The starting design was an 82-residue helical minibinder modelled against a peptidase inhibitor family I36 protein from Actinoplanes campanulatus. All structures and outcomes here were computed rather than measured, and real binding may differ.

Target sequence: MAAVVGVSSPAFAIHQPDPFSCSWNRTFGSGDFLWLKILQTNPSAPWTPLCFVDAGSAWDLNVRSVVGLHTGNNAGIIGSDTVLWAFPKWHDDFTNYGTVRHLTIYS

Starting binder sequence: QNPEKAVEFFEKFQGNPLFRKLMSLVAAALFKAIKRTKDKAKLERALDRFLAKLVEAAEDPDDITDKDVKKFKKEFEKLLNQ

Predicted complex (target, then binder):
């Protein structure tokens, strides 16, 4: 599958797991997924996670209102309109990234 | 790709305001390129080459100048057009 140069294997960029798996990983799991922290208008739940897993690059993101980052067991690069940063594993912050355009998770 | 080297480099340089200015300019250029091209492999290669050039060229954050910022911004733009 992935042995041939230029063949699409891995066939896809990093994945967004379903919202239940994302919430489970945050609440009860290892916390090893990367998640963007998305600002919410509800003060009882001021942000919600949008999770990403597996190595690869997502170049067509338009994730608005990103107010934090949890990297879990992932190092990579995050790019927004104003930030380009190579993040380490197990980083957690509440930095205003604005609109995230690009995300890479390294193998 | 050398993720450990990239991470270590950013940890060393992220406190320098000229480095942050450079990264902001590079982020803006990358965003424009993302909007303009469907060839994302080209973008990935440009970013990888740029980061490698930064890691090899930059030894001391205290030596960064405005001239360096302009130089590396232009270099990234050239890589995006390859």
């Amino acid at each position: 599958m992935a042995a041939v140069v230029g063949v699409s294997s891995p066939a896809f960029a990093i994945h967004q797991p379903d919202p239940f798996s994302c919430s489970w990983n945050r609440t009860f799991g290892s916390g090893d997924f990367l998640w963007l922290k998305i600002l919410q208008t509800n003060p009882s739940a001021p942000w919600t996670p949008l999770c990403f897993v597996d190595a690869g690059s997502a170049w067509d993101l338009n994730v608005r209102s990103v107010v934090g980052l949890h990297t879990g067991n992932n190092a990579g690069i995050i790019g927004s309109d104003t930030v380009l940063w190579a993040f380490p594993k197990w980083h957690d912050d509440f930095t205003n990234y604005g609109t995230v355009r690009h995300l890479t998770i390294y193998s | 790709q050398n993720p450990e080297k990239a991470v270590e480099f950013f940890e060393k340089f992220q406190g320098n305001p000229l480095f942050r200015k450079l990264m902001s300019l590079v982020a803006a250029a990358l965003f424009k390129a993302i909007k303009r091209t469907k060839d994302k492999a080209k973008l990935e290669r440009a970013l990888d080459r740029f980061l490698a050039k930064l890691v090899e060229a930059a030894e001391d954050p205290d030596d960064i100048t405005d001239k360096d910022v302009k130089k590396f911004k232009k270099e990234f733009e050239k890589l995006l057009n390859q």

The binder lay across the target's strands and neighbouring loops. On helix 1, P3 met target Y106, V7 met F87 and P88, F10 rested on W85 and A86, and Q14 hydrogen-bonded to W85. On helix 2, V26 and A27 covered the target stretch from T82 to L84, while F31 reached D81 and R101. Binder L30 and I34, with K40, L43 and E44 from helix 3, surrounded target W59, and K40 formed a salt bridge with target D60.

Each variant was built on the best design so far, called the template, and compared with it.

## Variant 1: L30R/L47F

Relative to the starting design, L30R/L47F was predicted to strongly disfavor complex formation. Binder L30 had rested against target W59, and L47 against target I77, but the variant could not be placed reliably. A charge in a nonpolar patch or an oversized ring could have been responsible. The template stayed.

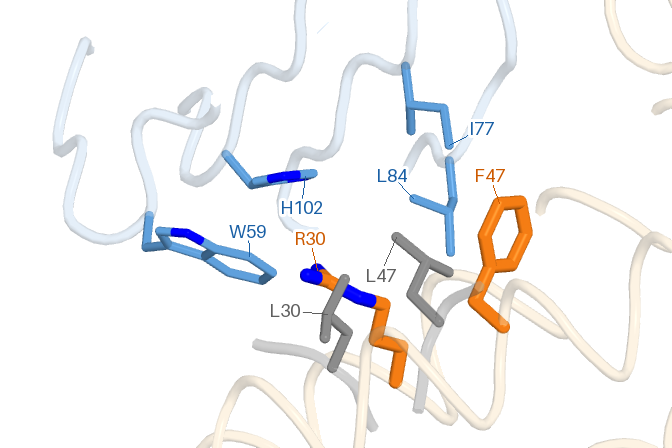
L30R/L47F near target W59, I77, L84 and H102, with old side chains gray, new ones orange and target residues blue. The close-ups each come from a single predicted structure, whose polar contacts are dashed; a bond that most other predictions lack is treated as absent in the text.

## Variant 2: I34M

For I34M, the prediction was greatly enhanced binding. The isoleucine on helix 2 had touched only target W59, whereas methionine also reached R101 and H102. Its longer, unbranched side chain probably let it span the gap between the tryptophan's loop and the nearby strand. This variant became the template.

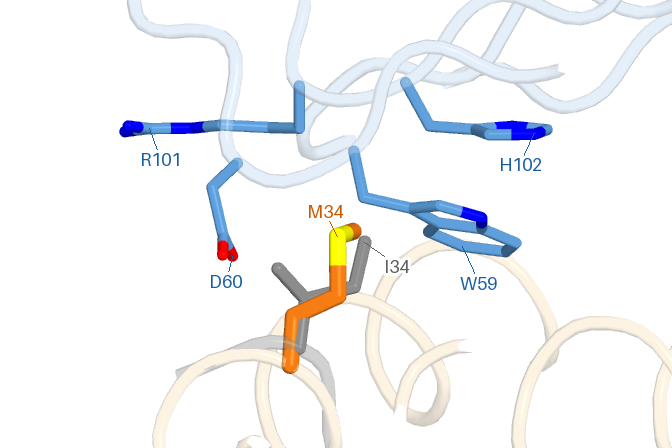
I34M beside target W59, D60, R101 and H102.

## Variant 3: M23F/L43M

With M23F/L43M in place, the binder was expected to bind far worse. M23 on helix 2 had grazed target L84, and L43 on helix 3 had leaned on target W59. No dependable arrangement emerged afterwards, so the cost of the rigid phenyl ring could not be separated from that of replacing the leucine. Neither change was kept.

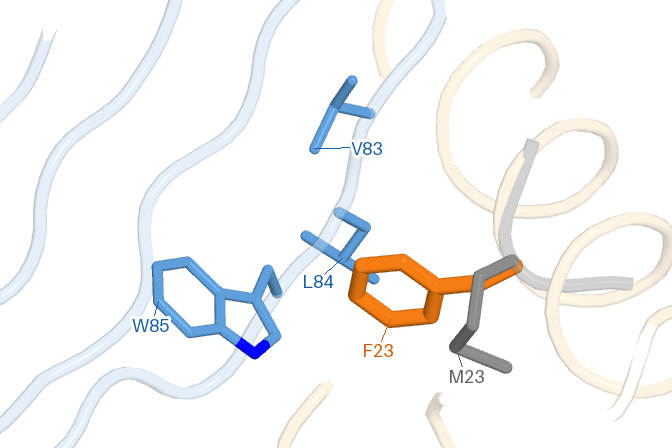
M23F laid onto the earlier design's pose, near target V83, L84 and W85.

## Variant 4: A27G

Following A27G, the modelled complex showed severely impaired binding. Binder A27 had nestled against target T82, V83 and L84, and without it the binder's position became uncertain. Glycine removes the methyl group and makes a helix less stable, either of which may have mattered at such a close approach. Alanine stayed.

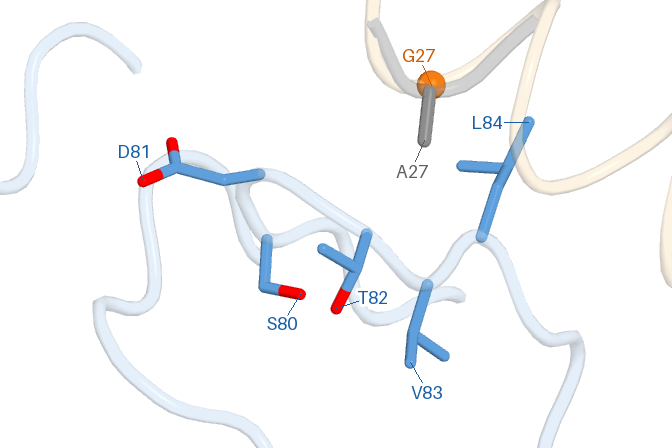
A27G facing target S80 through L84.

## Variant 5: F10Y/E11L

Compared with the template, F10Y/E11L seemed in the model to weigh heavily against complex formation. On helix 1, F10 had lain against target W85 and A86, while E11 only brushed P88. The variant found no convincing fit and was dropped. Tyrosine's hydroxyl may have been buried without a partner, although the loss of the glutamate could also have contributed.

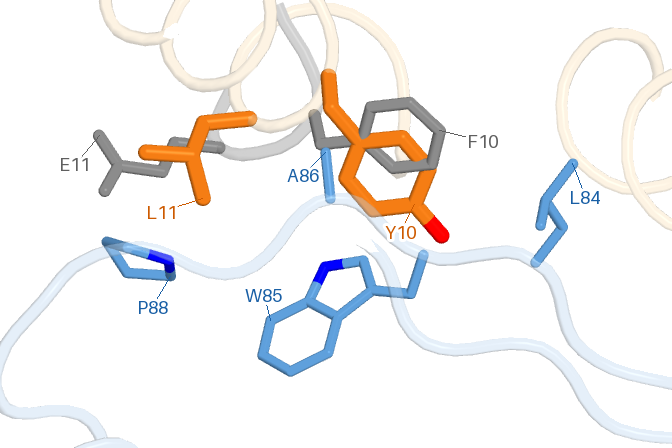
F10Y/E11L near target L84, W85, A86 and P88.

## Variant 6: A6V/M34I

The predicted call on A6V/M34I was essentially no effect on binding. Valine on helix 1 skimmed target A86 and Y106, as alanine had. Isoleucine at binder position 34 kept target W59 but gave up R101 and H102. Elsewhere, binder L47 gained contact with W59, and S24 lost its hydrogen bond to the target T82 backbone.

Undoing the earlier large gain thus cost surprisingly little. A6V may have compensated, but its contacts did not show how. The template retained A6 and M34.

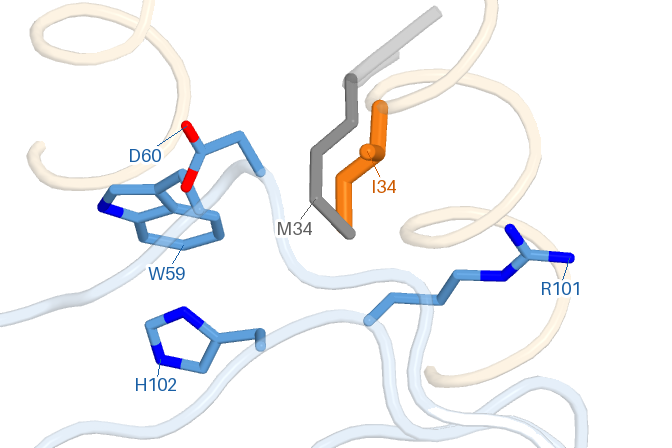
M34I beside target W59, D60, R101 and H102.

## Variant 7: L30Q

Carrying L30Q, the binder was predicted to hold the target much more weakly. Glutamine on helix 2 still lay against target W59, just as leucine had. The likely difference was chemical: an amide pays a price for leaving water and makes a poorer cover for an aromatic surface than a hydrocarbon does. Leucine was retained.

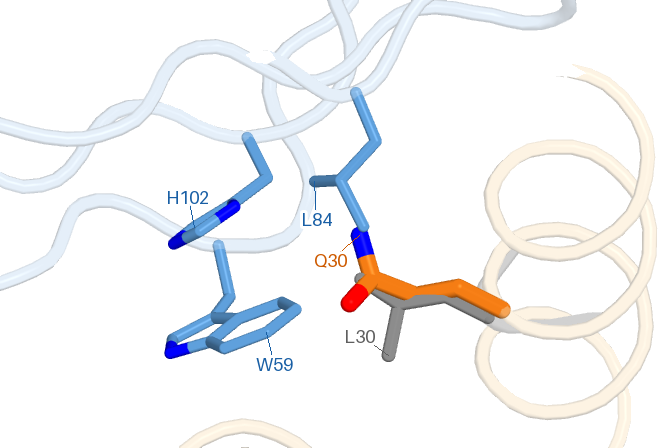
L30Q near target W59, L84 and H102.

## Variant 8: S24Y/A27Y

After S24Y/A27Y, computed binding fell sharply. Binder S24 had hydrogen-bonded to the backbone of target T82, and A27 had fitted against T82 through L84. With both tyrosines, no trustworthy placement remained. Large rings probably could not fit where helix 2 ran so near the target, though neither was tested alone. The pair was discarded.

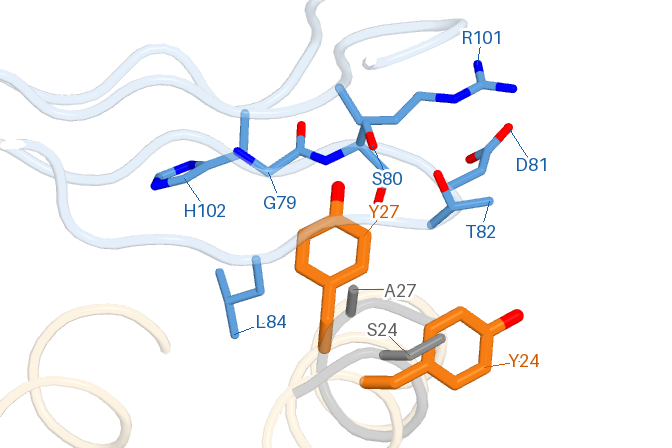
S24Y/A27Y near target G79 through T82, L84, R101 and H102.

## Variant 9: S24T/E44D

Relative to the template, S24T/E44D was predicted to favor complex formation. Threonine on helix 2 preserved the hydrogen bond to the target T82 backbone and added packing against that residue. On helix 3, E44 had hydrogen-bonded to target S57 in the template; the shorter aspartate kept that bond and both hydrogen-bonded to and rested on W59. Binder M34 meanwhile traded target H102 for D60.

Both changes preserved their chemistry while apparently refining the fit, and either could have supplied the gain. They entered the template together.

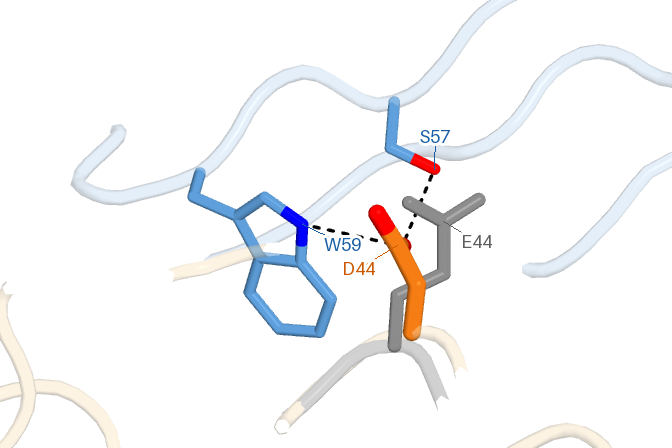
E44D beside target S57 and W59.

## Variant 10: F10Y/F31G

For F10Y/F31G, the forecast was greatly reduced binding. Binder F10 had contacted target W85 and A86, and F31 had lain along target R101. The variant had no reliable bound position and was set aside. Another poor result involving F10Y cast suspicion on tyrosine, but stripping a ring from helix 2 could have been damaging by itself.

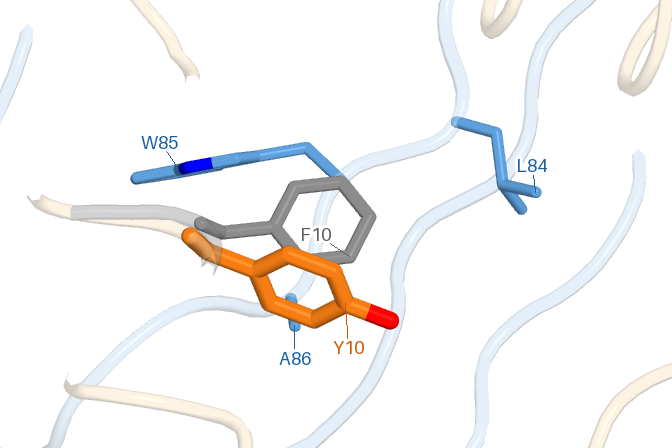
F10Y laid onto the earlier design's pose, near target L84, W85 and A86.

## Variant 11: M34L

With M34L in place, expected binding was far poorer. Methionine had reached target W59, D60 and R101, while leucine reached only W59. Binder M23 and T24 also lost their packing on target L84 and T82 respectively, although L47 picked up W59. Like isoleucine, leucine is nonpolar but branched and shorter than methionine, which suggested that reach mattered here. M34 stayed.

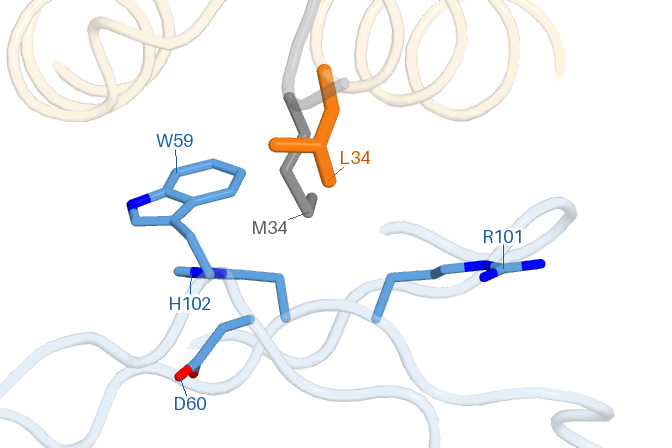
M34L beside target W59, D60, R101 and H102.

## Variant 12: A6I/A41G

Following A6I/A41G, the modelled complex showed improved binding. Isoleucine on helix 1 kept alanine's faint contacts with target A86 and Y106 and also grazed I77. Position 41 on helix 3 had no consistent target contact before or after, and binder L47 lost its contact with I77. These small shifts did not explain the gain or assign it to either change. Both were carried forward.

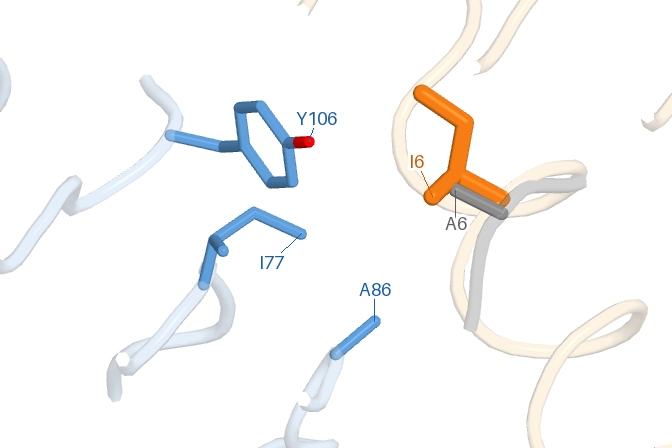
A6I near target I77, A86 and Y106.

## Variant 13: K40P

Against the new template, K40P appeared in the prediction to disfavor complex formation. Proline on helix 3 still touched target W59 but could not replace lysine's salt bridge with D60. Binder M34 also lost D60 and L51 lost target I77, while L47 gained W59. The missing charge pair was a plausible cause, perhaps along with proline's constraint on the backbone. Lysine was kept.

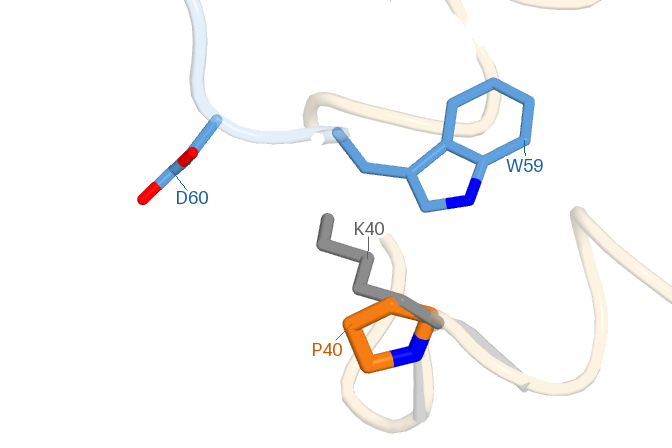
K40P beside target W59 and D60.

## Variant 14: M23Q/K40P

The computed verdict on M23Q/K40P was much weaker binding. Binder M23 had by now settled against target L84; glutamine instead touched V83 and hydrogen-bonded to the L84 backbone. Proline again kept target W59 and forfeited the salt bridge, while binder A27 lost T82 and M34 lost D60. The setback exceeded that of K40P alone, and the template stood.

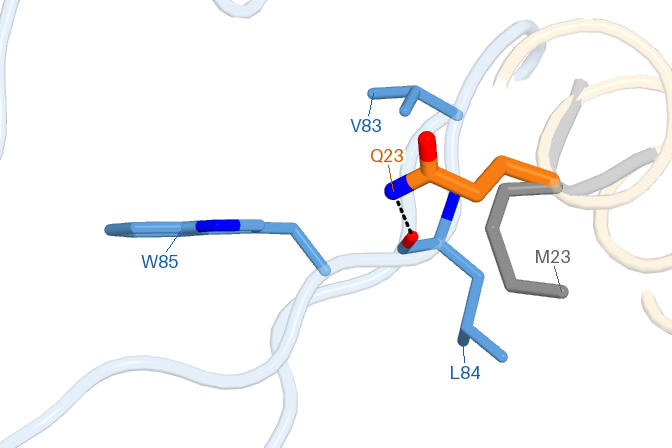
M23Q near target V83, L84 and W85.

## Variant 15: M23Q

With only M23Q in place, the binder was predicted to bind about as well as the template. Glutamine exchanged methionine's packing on target L84 for contact with V83 and hydrogen bonding to the L84 backbone, partly through its own backbone. Binder A27 and L47 gained L84, and A27 lost T82.

The new contacts seemed to balance the old, so the deeper loss in variant 14 probably arose from the combination. The template kept methionine.

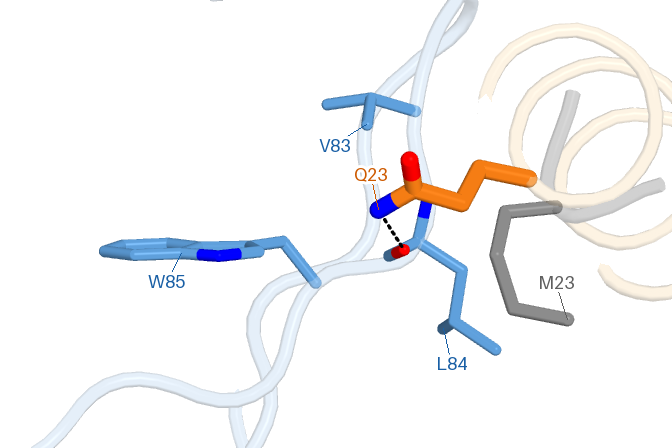
M23Q beside target V83, L84 and W85.

## Variant 16: K70A

After K70A, the complex showed essentially unchanged binding in the model. Neither lysine nor alanine at this helix 4 position made lasting contact with the target, consistent with a site outside the interface. The change was not adopted.

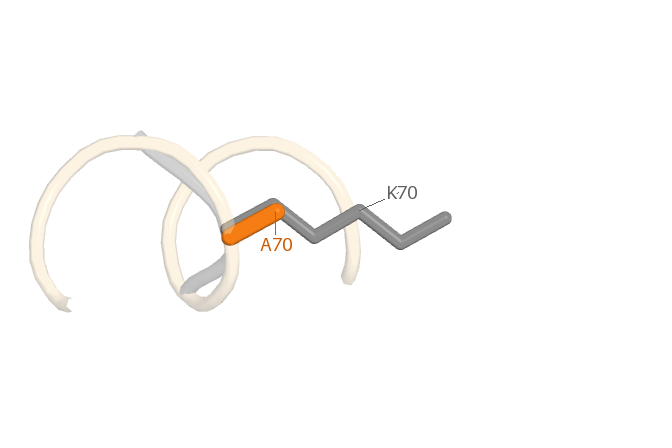
K70A, with no target residue close enough to be drawn.

## The resulting design

The best design was variant 12, which carried A6I/S24T/I34M/A41G/E44D. It was predicted to bind far better than the starting design, and its interface was modelled with confidence.

Final binder sequence: QNPEKIVEFFEKFQGNPLFRKLMTLVAAALFKAMKRTKDKGKLDRALDRFLAKLVEAAEDPDDITDKDVKKFKKEFEKLLNQ

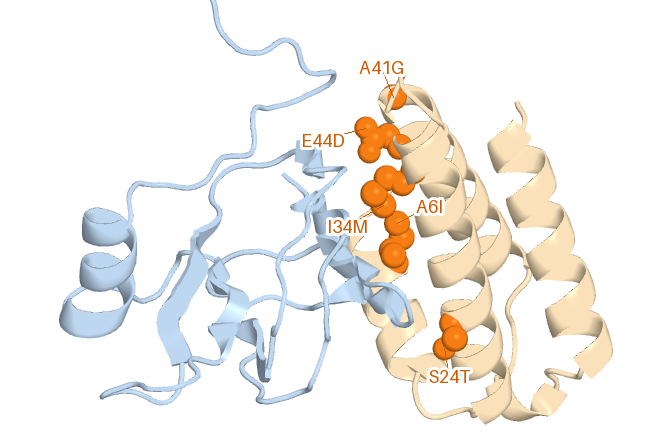
The whole final complex, with the target pale blue, the binder pale orange and side chains that differ from the start as orange spheres.

## What this target wants

The predictions favored a mostly nonpolar enclosure for target W59, built from binder L30, M34 and L43, with polar contacts around it. Position 30 did much better with leucine than glutamine, and position 34 with a long, flexible methionine that also reached target R101. Lysine at 40 supplied the salt bridge to target D60. Aspartate at 44, favored jointly with T24, hydrogen-bonded to target S57 and W59.

Along target T82 to L84, the favored binder residues were compact: threonine at 24 for a bond to the backbone, and alanine at 27 for close packing. Position 23 accepted methionine or glutamine when K40 was present. Binder F10 on target W85 and A86, and F31 on R101, provided aromatic contacts, while P3, V7, Q14 and L51 completed the interface but were never varied. I6 and G41 helped as a pair, for unclear reasons.

The predictions argued most directly against glycine at binder position 27, glutamine at 30, leucine at 34 and proline at 40. Arginine at 30, glycine at 31, methionine at 43, leucine at 11, tyrosine at 10 and aromatic rings at 23, 24, 27 or 47 also warranted caution, though each was tried only alongside another change.